# Reshaping a minibinder against a Clostridium flavodoxin family protein

The starting design is a 67-residue minibinder that lays its first helix along a hydrophobic helix of its target, a flavodoxin family protein from Clostridium. All structures and outcomes here are computed, so any effect on binding, however plausible, is only a prediction.

Target sequence: MDDVKILVVFFSKTGNTKQVAESISKSFNCDIEEIKEKESRKGIFKNIIEIKNAILGNKTTICKTEKDPSKYDVVIIGTPVWASHITPAIRTYISENKDKIKCTAFFNTHGAEKPREIKAFKDVESITGKRIKALMDISKAEIKNGDYKKKIEIFRADLIEYIK

Starting design: MPSEREEVIEARRELLRLFVREYDGEEFGVPVPRPVEELSDEELQEALREYLERFGSEDHEDVLRIA

In silico complex, binder last:
């Protein structure tokens, strides 16, 4: 782990994904970058449009990023799940940087009480053309009760095994 | 103003139309009893609630709220 350069890249709307990403960065002692949308609209129409864009696989305009993913051995992509998909902001980031990312790991956050098969990682594999070997699925409840921290340690172990 | 409320209802109907189109063939799709255009406001909200619960859009809890 100490010899592996890791970057956590995430988008967060209401803070759940940010909390997990920050815990990963602290636990792994690795770099972190939050993806920001350039436009910051609010209200119910924005929320409906966000869900529609996620379902349709649309991108959005994001602010310029500061970290160069090509300088890392692993990029961990983090996103909330919107309608079983990655967010438009993350779709833009991956699309723009897919040729610079050597190895992709993935985590998502969601509010589902009984999670169905989560398909968001398939969006990432479709865009990059590469398989994701380390996956972590975290519910809102697991963030609230702190159980997500145990999942981070399992995720770390999976990532170490994959890199070997 | 009635126009804002009517716009929200139509936006929700467009969203449900999209859900039905994209997820109706999935194992966990939500059956909708009639064409989306024919649903009452109550039926629309109930169907949309079911889709949102099954697909876990935690960031968008206010989509179902009526002002």
């Amino acid at each position: 782990m100490d010899d592996v350069k890791i970057l956590v890249v995430f988008f967060s709307k209401t803070g759940n994904t940010k909390q997990v990403a920050e815990s990963i960065s602290k636990s792994f002692n690795c770099d972190i970058e939050e993806i920001k949308e350039k436009e910051s609209r609010k209200g119910i129409f924005k929320n409906i449009i966000e869900i529609k864009n996620a379902i349709l696989g649309n991108k959005t305009t994001i602010c310029k990023t500061e970290k160069d993913p090509s300088k890392y051995d692993v990029v961990i992509i983090g996103t909330p799940v919107w309608a079983s998909h990655i967010t438009p902001a993350i779709r833009t980031y991956i699309s723009e940087n897919k040729d610079k990312i050597k190895c992709t790991a993935f985590f998502n956050t969601h509010g589902a009480e009984k999670p169905r098969e989560i398909k968001a990682f398939k969006d990432v594999e479709s865009i990059t053309g590469k398989r994701i070997k380390a996956l972590m699925d975290i519910s809102k409840a697991e963030i609230k009760n702190g159980d997500y921290k145990k999942k981070i340690e399992i995720f770390r172990a999976d990532l170490i095994e994959y890199i070997k | 103003m009635p126009s804002e409320r009517e716009e929200v209802i139509e936006a929700r109907r467009e969203l449900l139309r999209l859900f039905v189109r994209e997820y109706d063939g999935e194992e966990f799709g939500v059956p909708v009893p009639r064409p989306v255009e024919e649903l009452s406001d109550e039926e629309l909200q109930e169907a949309l609630r079911e889709y949102l619960e099954r697909f876990g859009s935690e960031d968008h809890e206010d989509v179902l709220r009526i002002a």

The binder's first helix, including A11, L15, L18 and F19, covers the target's F45, I48, I51, I55 and L56, while binder E14 forms a salt bridge with target K52. Binder Y23 and the end of the second helix meet the target loop around A83. A polar binder loop, from S57 to V63, reaches target T14, N47, W82 and H110. Each round makes one or more swaps in the working design, the best one so far, and is compared with it.

## Round 1: R54E + R65Y

Binder R54, in the second helix, grazes target R116, and loop residue R65 grazes target I44. The variant comes out behind in the prediction. E54 forms a salt bridge with R116, while Y65 stays at the margin. The contacts do not explain the loss, and a new charge pair evidently does not guarantee a gain.

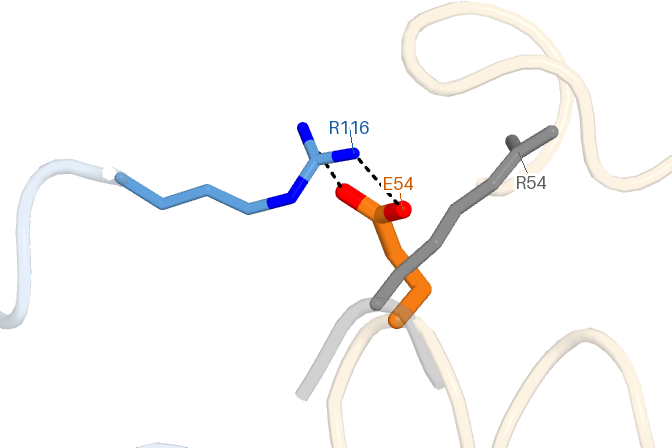
R54E beside target R116, with the old side chain in gray, the new one in orange and the target in blue. In every panel, a dashed line is a polar contact in that particular model; a bond that most other predictions lack is treated as absent in the text.

## Round 2: S57W

The binder's loop residue S57 donates a hydrogen bond to the backbone of target A83. With tryptophan there, the modelled interface deteriorates. The bond disappears and the ring only skims target V81, G111 and A112, probably a poor trade for a small, well-placed hydroxyl.

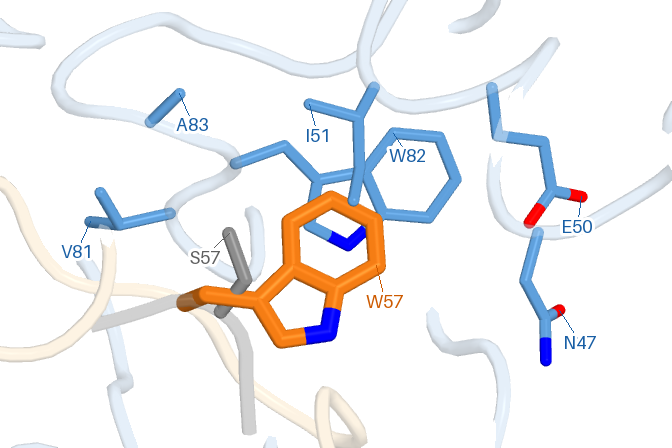
S57W with target residues including V81, W82 and A83.

## Round 3: H60L

In the same binder loop, H60 sits against target N47, I51 and W82 and hydrogen-bonds to E50. The leucine variant is expected to be a weaker binder. L60 keeps I51 and W82 but loses N47 and E50, suggesting that this site rewards polar bonding as well as hydrophobic contact.

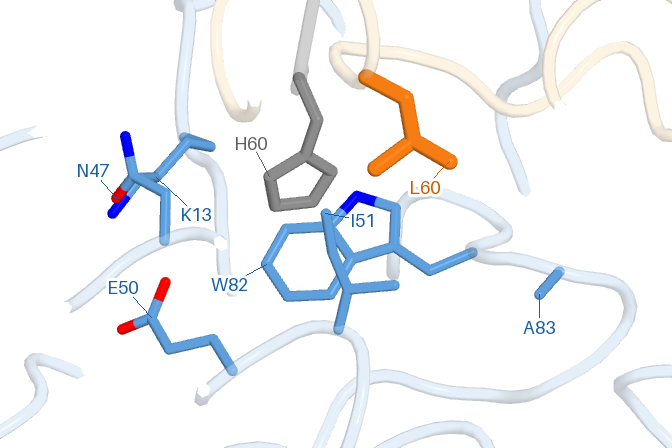
H60L among target N47, E50, I51 and W82.

## Round 4: L18M + F55W

Binder L18, in the first helix, rests on target K52, I55 and L56, while F55 ends the second helix against target A83 and R116. Together the swaps are predicted to diminish binding sharply. M18 keeps the same partners, W55 trades R116 for S84, and binder Y23 loses target I55. The larger ring may disturb its neighbours, though the methionine could also contribute.

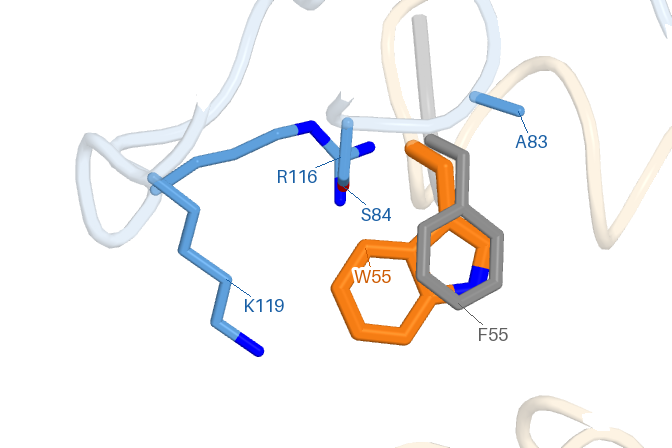
F55W near target A83, S84, R116 and K119.

## Round 5: F28R + F55H

Both binder phenylalanines touch target R116, F28 from a loop and F55 from the second helix, where it also meets A83. This pair is predicted to stabilize the complex and enters the working design. R28 has no lasting partner on the target, but H55 stays against A83 and hydrogen-bonds to S84 through both side chain and backbone. A compact polar ring plausibly suits this loop, although neither swap is tested alone.

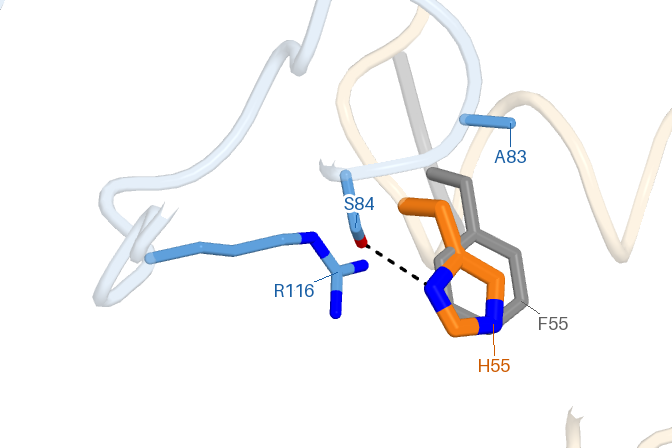
F55H beside target A83, S84 and R116.

## Round 6: E22G + E58K

Binder E22 ends the first helix against target I55. Loop residue E58 lies along target P80, T109 and H110, with hydrogen bonds to N16, T109 and the backbones of V81 and H110. The variant falls far behind in the prediction, and no reliable binding arrangement emerges. Lysine cannot accept hydrogen bonds as glutamate does, and glycine can loosen a helix, so either swap may be responsible.

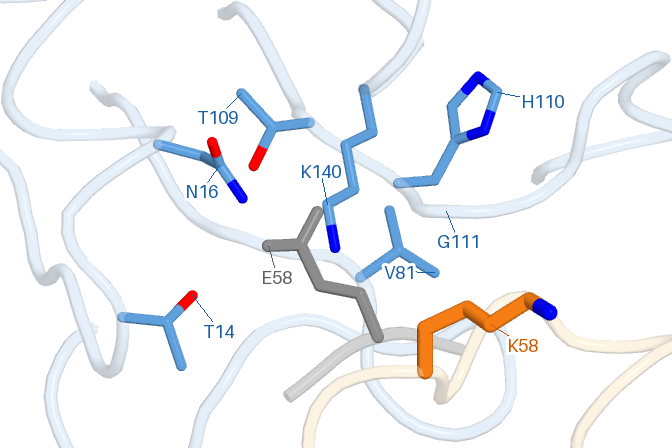
E58K with target residues including N16, V81, T109 and H110.

## Round 7: V8S + E53S

Binder V8, in the first helix, touches target I44 and F45. E53, in the second, bonds to the backbone of target E113 but also sits near its negative charge. Predicted binding is essentially unchanged, and the swaps are not kept. S8 retains only F45, and S53 gives up both the bond and the repulsion, so gains and losses may cancel.

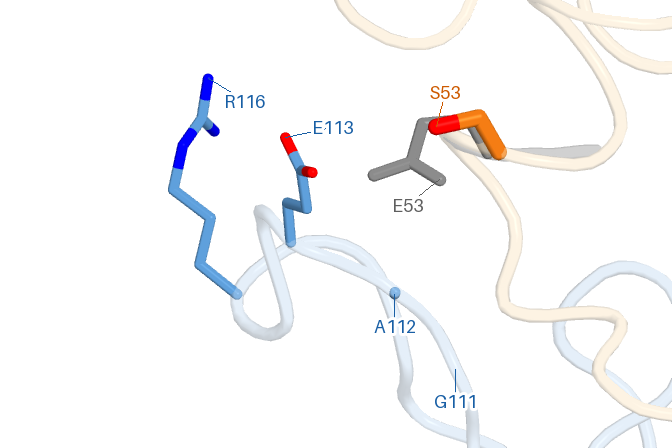
E53S near target G111, A112, E113 and R116.

## Round 8: A11M + R12K

In the binder's first helix, A11 now touches only target F45, and R12 brushes I44 and I48. The modelled interface improves, and both swaps are carried forward. M11 reaches across F45, I48 and I49, while K12 remains peripheral. Fuller coverage of this hydrophobic patch is the likely reason, though a share for the lysine cannot be excluded.

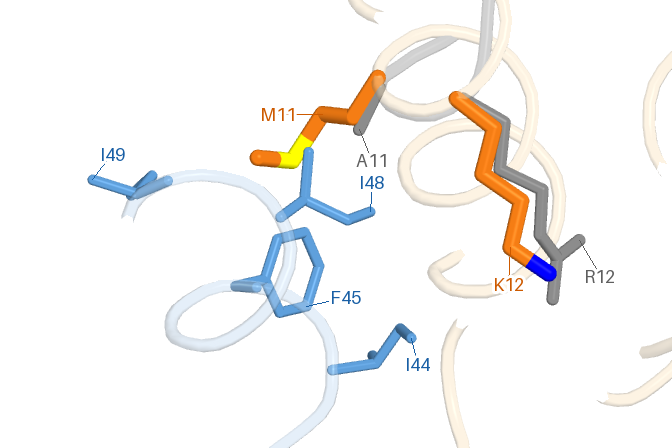
A11M + R12K facing target I44, F45, I48 and I49.

## Round 9: Q45L

Binder Q45 lies in the second helix and makes no persistent contact with the target. The leucine variant is expected to be a stronger binder and becomes the working design. L45 is also away from the interface, although binder K12 now settles against target I48. The effect is presumably indirect, perhaps through a steadier binder fold.

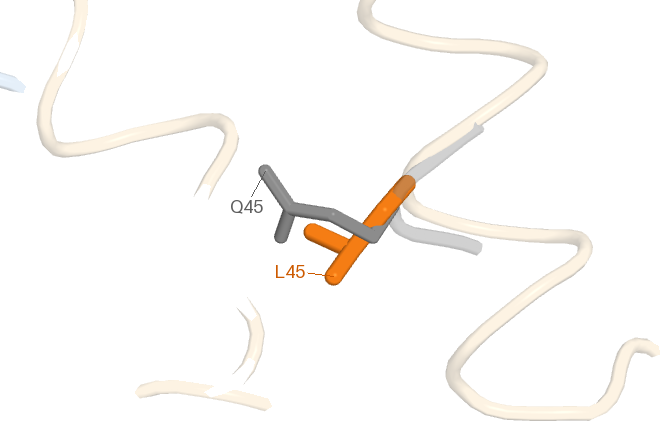
Q45L, with no target residue close enough to be drawn.

## Round 10: M11F

Binder M11 spans target F45, I48 and I49. Phenylalanine comes out level in the prediction, so methionine stays. The ring reaches the same residues, suggesting that the patch accepts either a flexible or an aromatic hydrophobe.

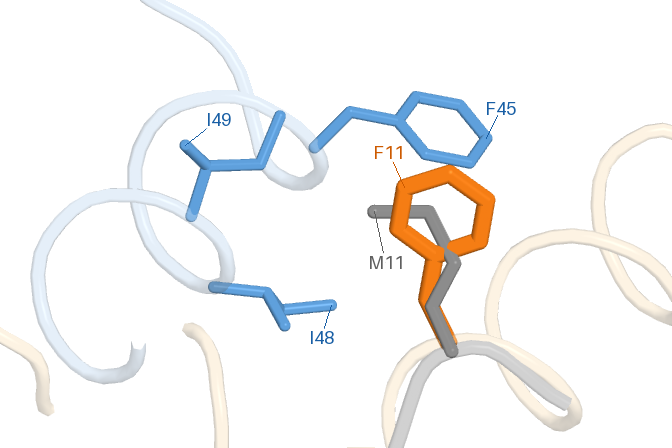
M11F against target F45, I48 and I49.

## Round 11: L15W + Y23I

Binder L15 sits midway along the first helix against target I48, I51 and K52. Loop residue Y23 touches target I55 and hydrogen-bonds to H85 and the A83 backbone. The swaps are predicted to destabilize the complex severely. W15 shifts to I51 and I55, I23 loses hold of the target, and binder L18 and F19 each shed a partner. Crowding at 15 and the missing hydroxyl at 23 are both plausible causes.

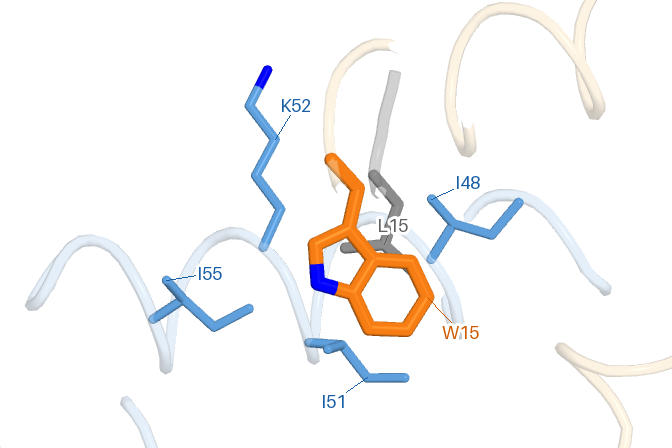
L15W among target I48, I51, K52 and I55.

## Round 12: H55Q + D62Y

Binder H55 lies against target A83 and bonds to S84, while loop residue D62 touches target I44 and hydrogen-bonds to N47. The modelled interface deteriorates badly. Q55 keeps only part of the bonding to S84, and Y62 merely grazes I44 and N47. Both sites lose hydrogen bonds, which probably accounts for the drop, though their shares are unknown.

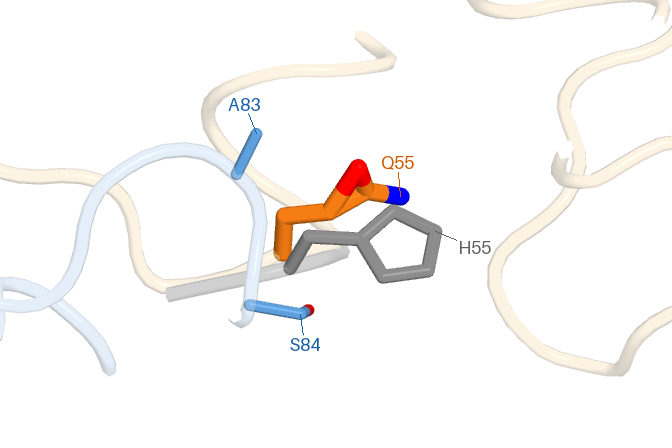
H55Q beside target A83 and S84.

## Round 13: E7R + L15F

In the binder's first helix, E7 leans on target F45, and L15 nestles among I48, I51 and K52. The result is expected to be a much weaker binder. R7 drifts to the edge of F45. F15 adds target I55 to its partners, but binder F19 loses I51, hinting that the ring displaces its neighbour.

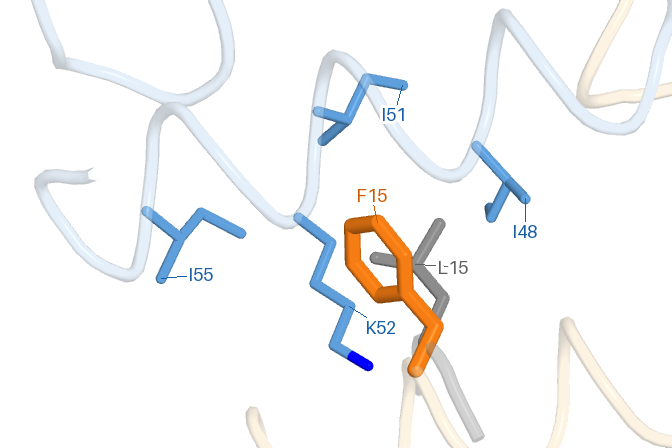
L15F with target I48, I51, K52 and I55.

## Round 14: F19L + H60N

Binder F19, in the first helix, bridges target I51, I55 and A83. H60 now touches target K13, N47, I51 and W82 and bonds to E50. This variant comes out far behind in the prediction. L19 reaches only I55, and N60 hardly meets N47 and I51. Both smaller side chains seem to leave the area around I51 underfilled.

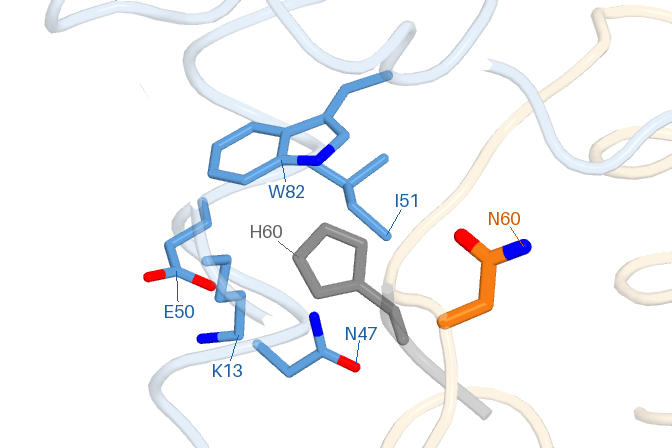
H60N among target K13, N47, E50, I51 and W82.

## Round 15: E4Q + L15F

Near the start of the first helix, binder E4 touches target F45, and further along L15 meets I48, I51 and K52. The pair is predicted to diminish binding greatly. Q4 moves to target I44, F15 again reaches I55, and binder F19 again loses I51. The same pattern with a different companion swap points toward excess bulk at 15.

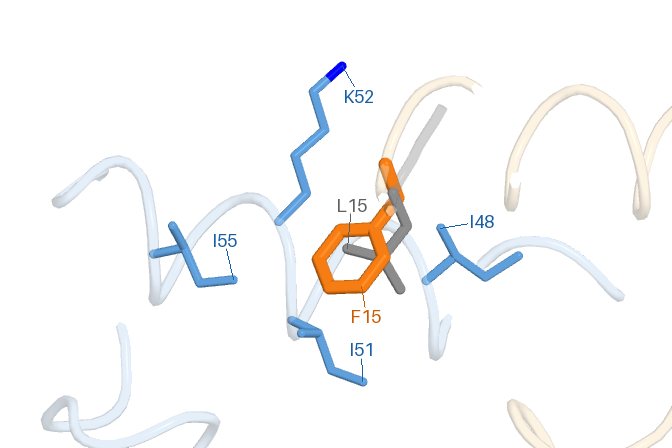
L15F next to target I48, I51, K52 and I55.

## Round 16: E7R

This round changes only binder E7, which rests against target F45. The modelled interface is about as good as before, and the swap is not adopted. R7 keeps the F45 contact. Since the charge reversal is tolerated alone, L15F is the likely cause of the loss in round 13.

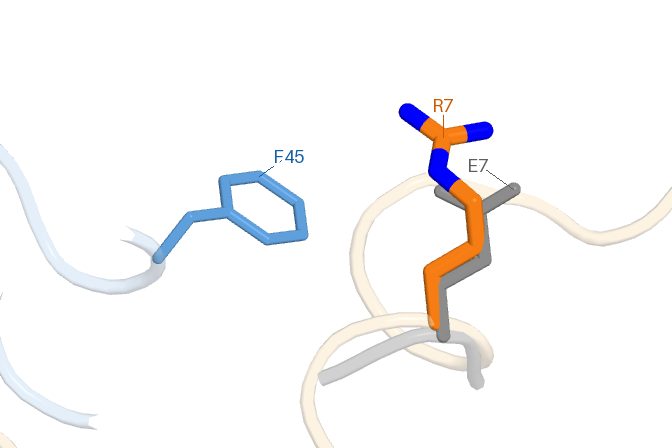
E7R beside target F45.

## Round 17: H60E

Binder H60 lies among target K13, N47, I51 and W82, bonded to E50. Glutamate here is predicted to destabilize the complex markedly. E60 holds no stable contact, and nearby binder E58 loses its packing with target T109 and H110. Repulsion from E50, added to the loss of the ring, may explain why this swap costs more than leucine.

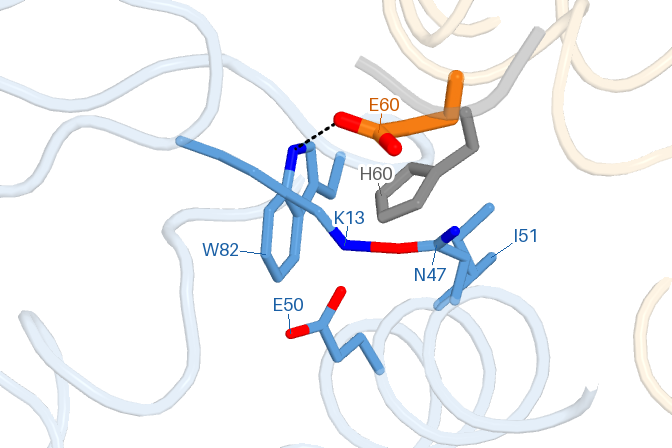
H60E with target K13, N47, E50, I51 and W82.

## Round 18: F19M + S57Q

Binder F19 covers target I51, I55 and A83, and S57 bonds to the A83 backbone. The variant is expected to be a weaker binder. Q57 preserves that bond and adds contact with I51 and W82, but M19, like leucine before it, reaches only I55. Losing the ring is a likely cost, though the longer side chain at 57 may also matter.

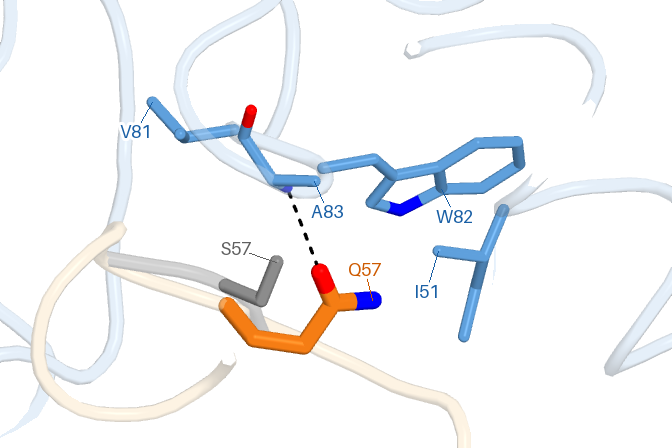
S57Q near target I51, V81, W82 and A83.

## Round 19: E7A

Binder E7, whose target partner is F45, is shortened to alanine. Predicted binding holds steady, and glutamate is retained. A7 still touches F45, so neither charge nor length appears important here.

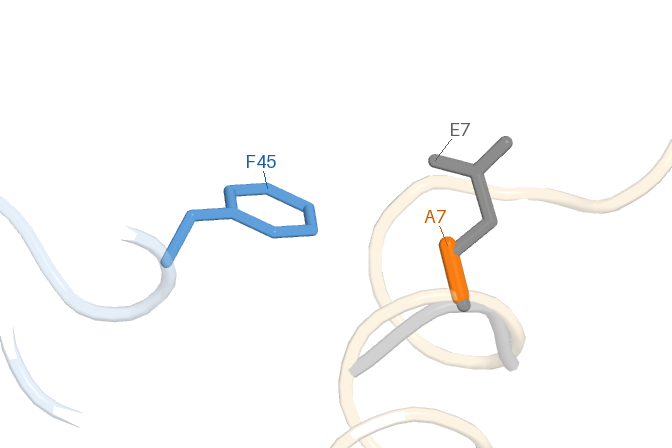
E7A beside target F45.

## The final design and what the target favors

The best design carries A11M + R12K + F28R + Q45L + F55H. It comes out far ahead of the start in the prediction, and its interface is modelled with confidence.

Final design: MPSEREEVIEMKRELLRLFVREYDGEERGVPVPRPVEELSDEELLEALREYLERHGSEDHEDVLRIA

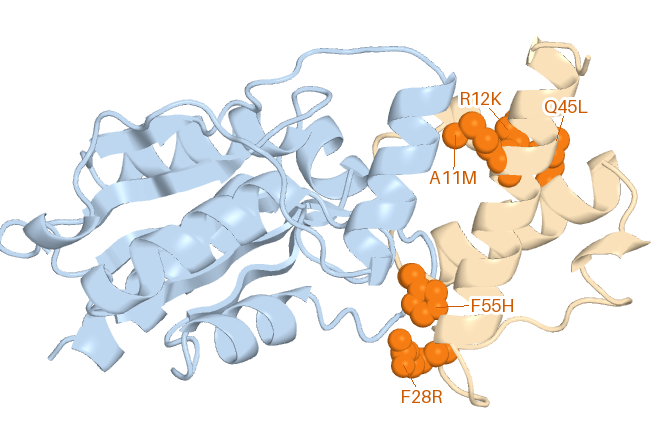
The final complex, with the target in pale blue, the binder in pale orange and the side chains that differ from the start as orange spheres.

Along the target's hydrophobic helix, the predictions favor side chains sized to each site. Binder position 11 takes methionine or phenylalanine over target F45, I48 and I49. Position 15 does best with leucine, and every variant with an aromatic there falls far behind. Position 19 appears to need phenylalanine to bridge target I51, I55 and A83. Position 7 is permissive, and leucine at 45 helps from outside the interface.

Around the target's loops, the predictions favor well-placed hydrogen bonds. The clearest cases are binder H60, which bonds to target E50 while touching I51 and W82, and the small S57 at the A83 backbone. Paired swaps give less certain support to binder Y23 at target H85, H55 at S84, E58 at T109 and D62 at N47. The changes to avoid are added bulk at 15 or 57, smaller or non-aromatic side chains at 19, and replacing the histidine at 60, especially with a negative charge.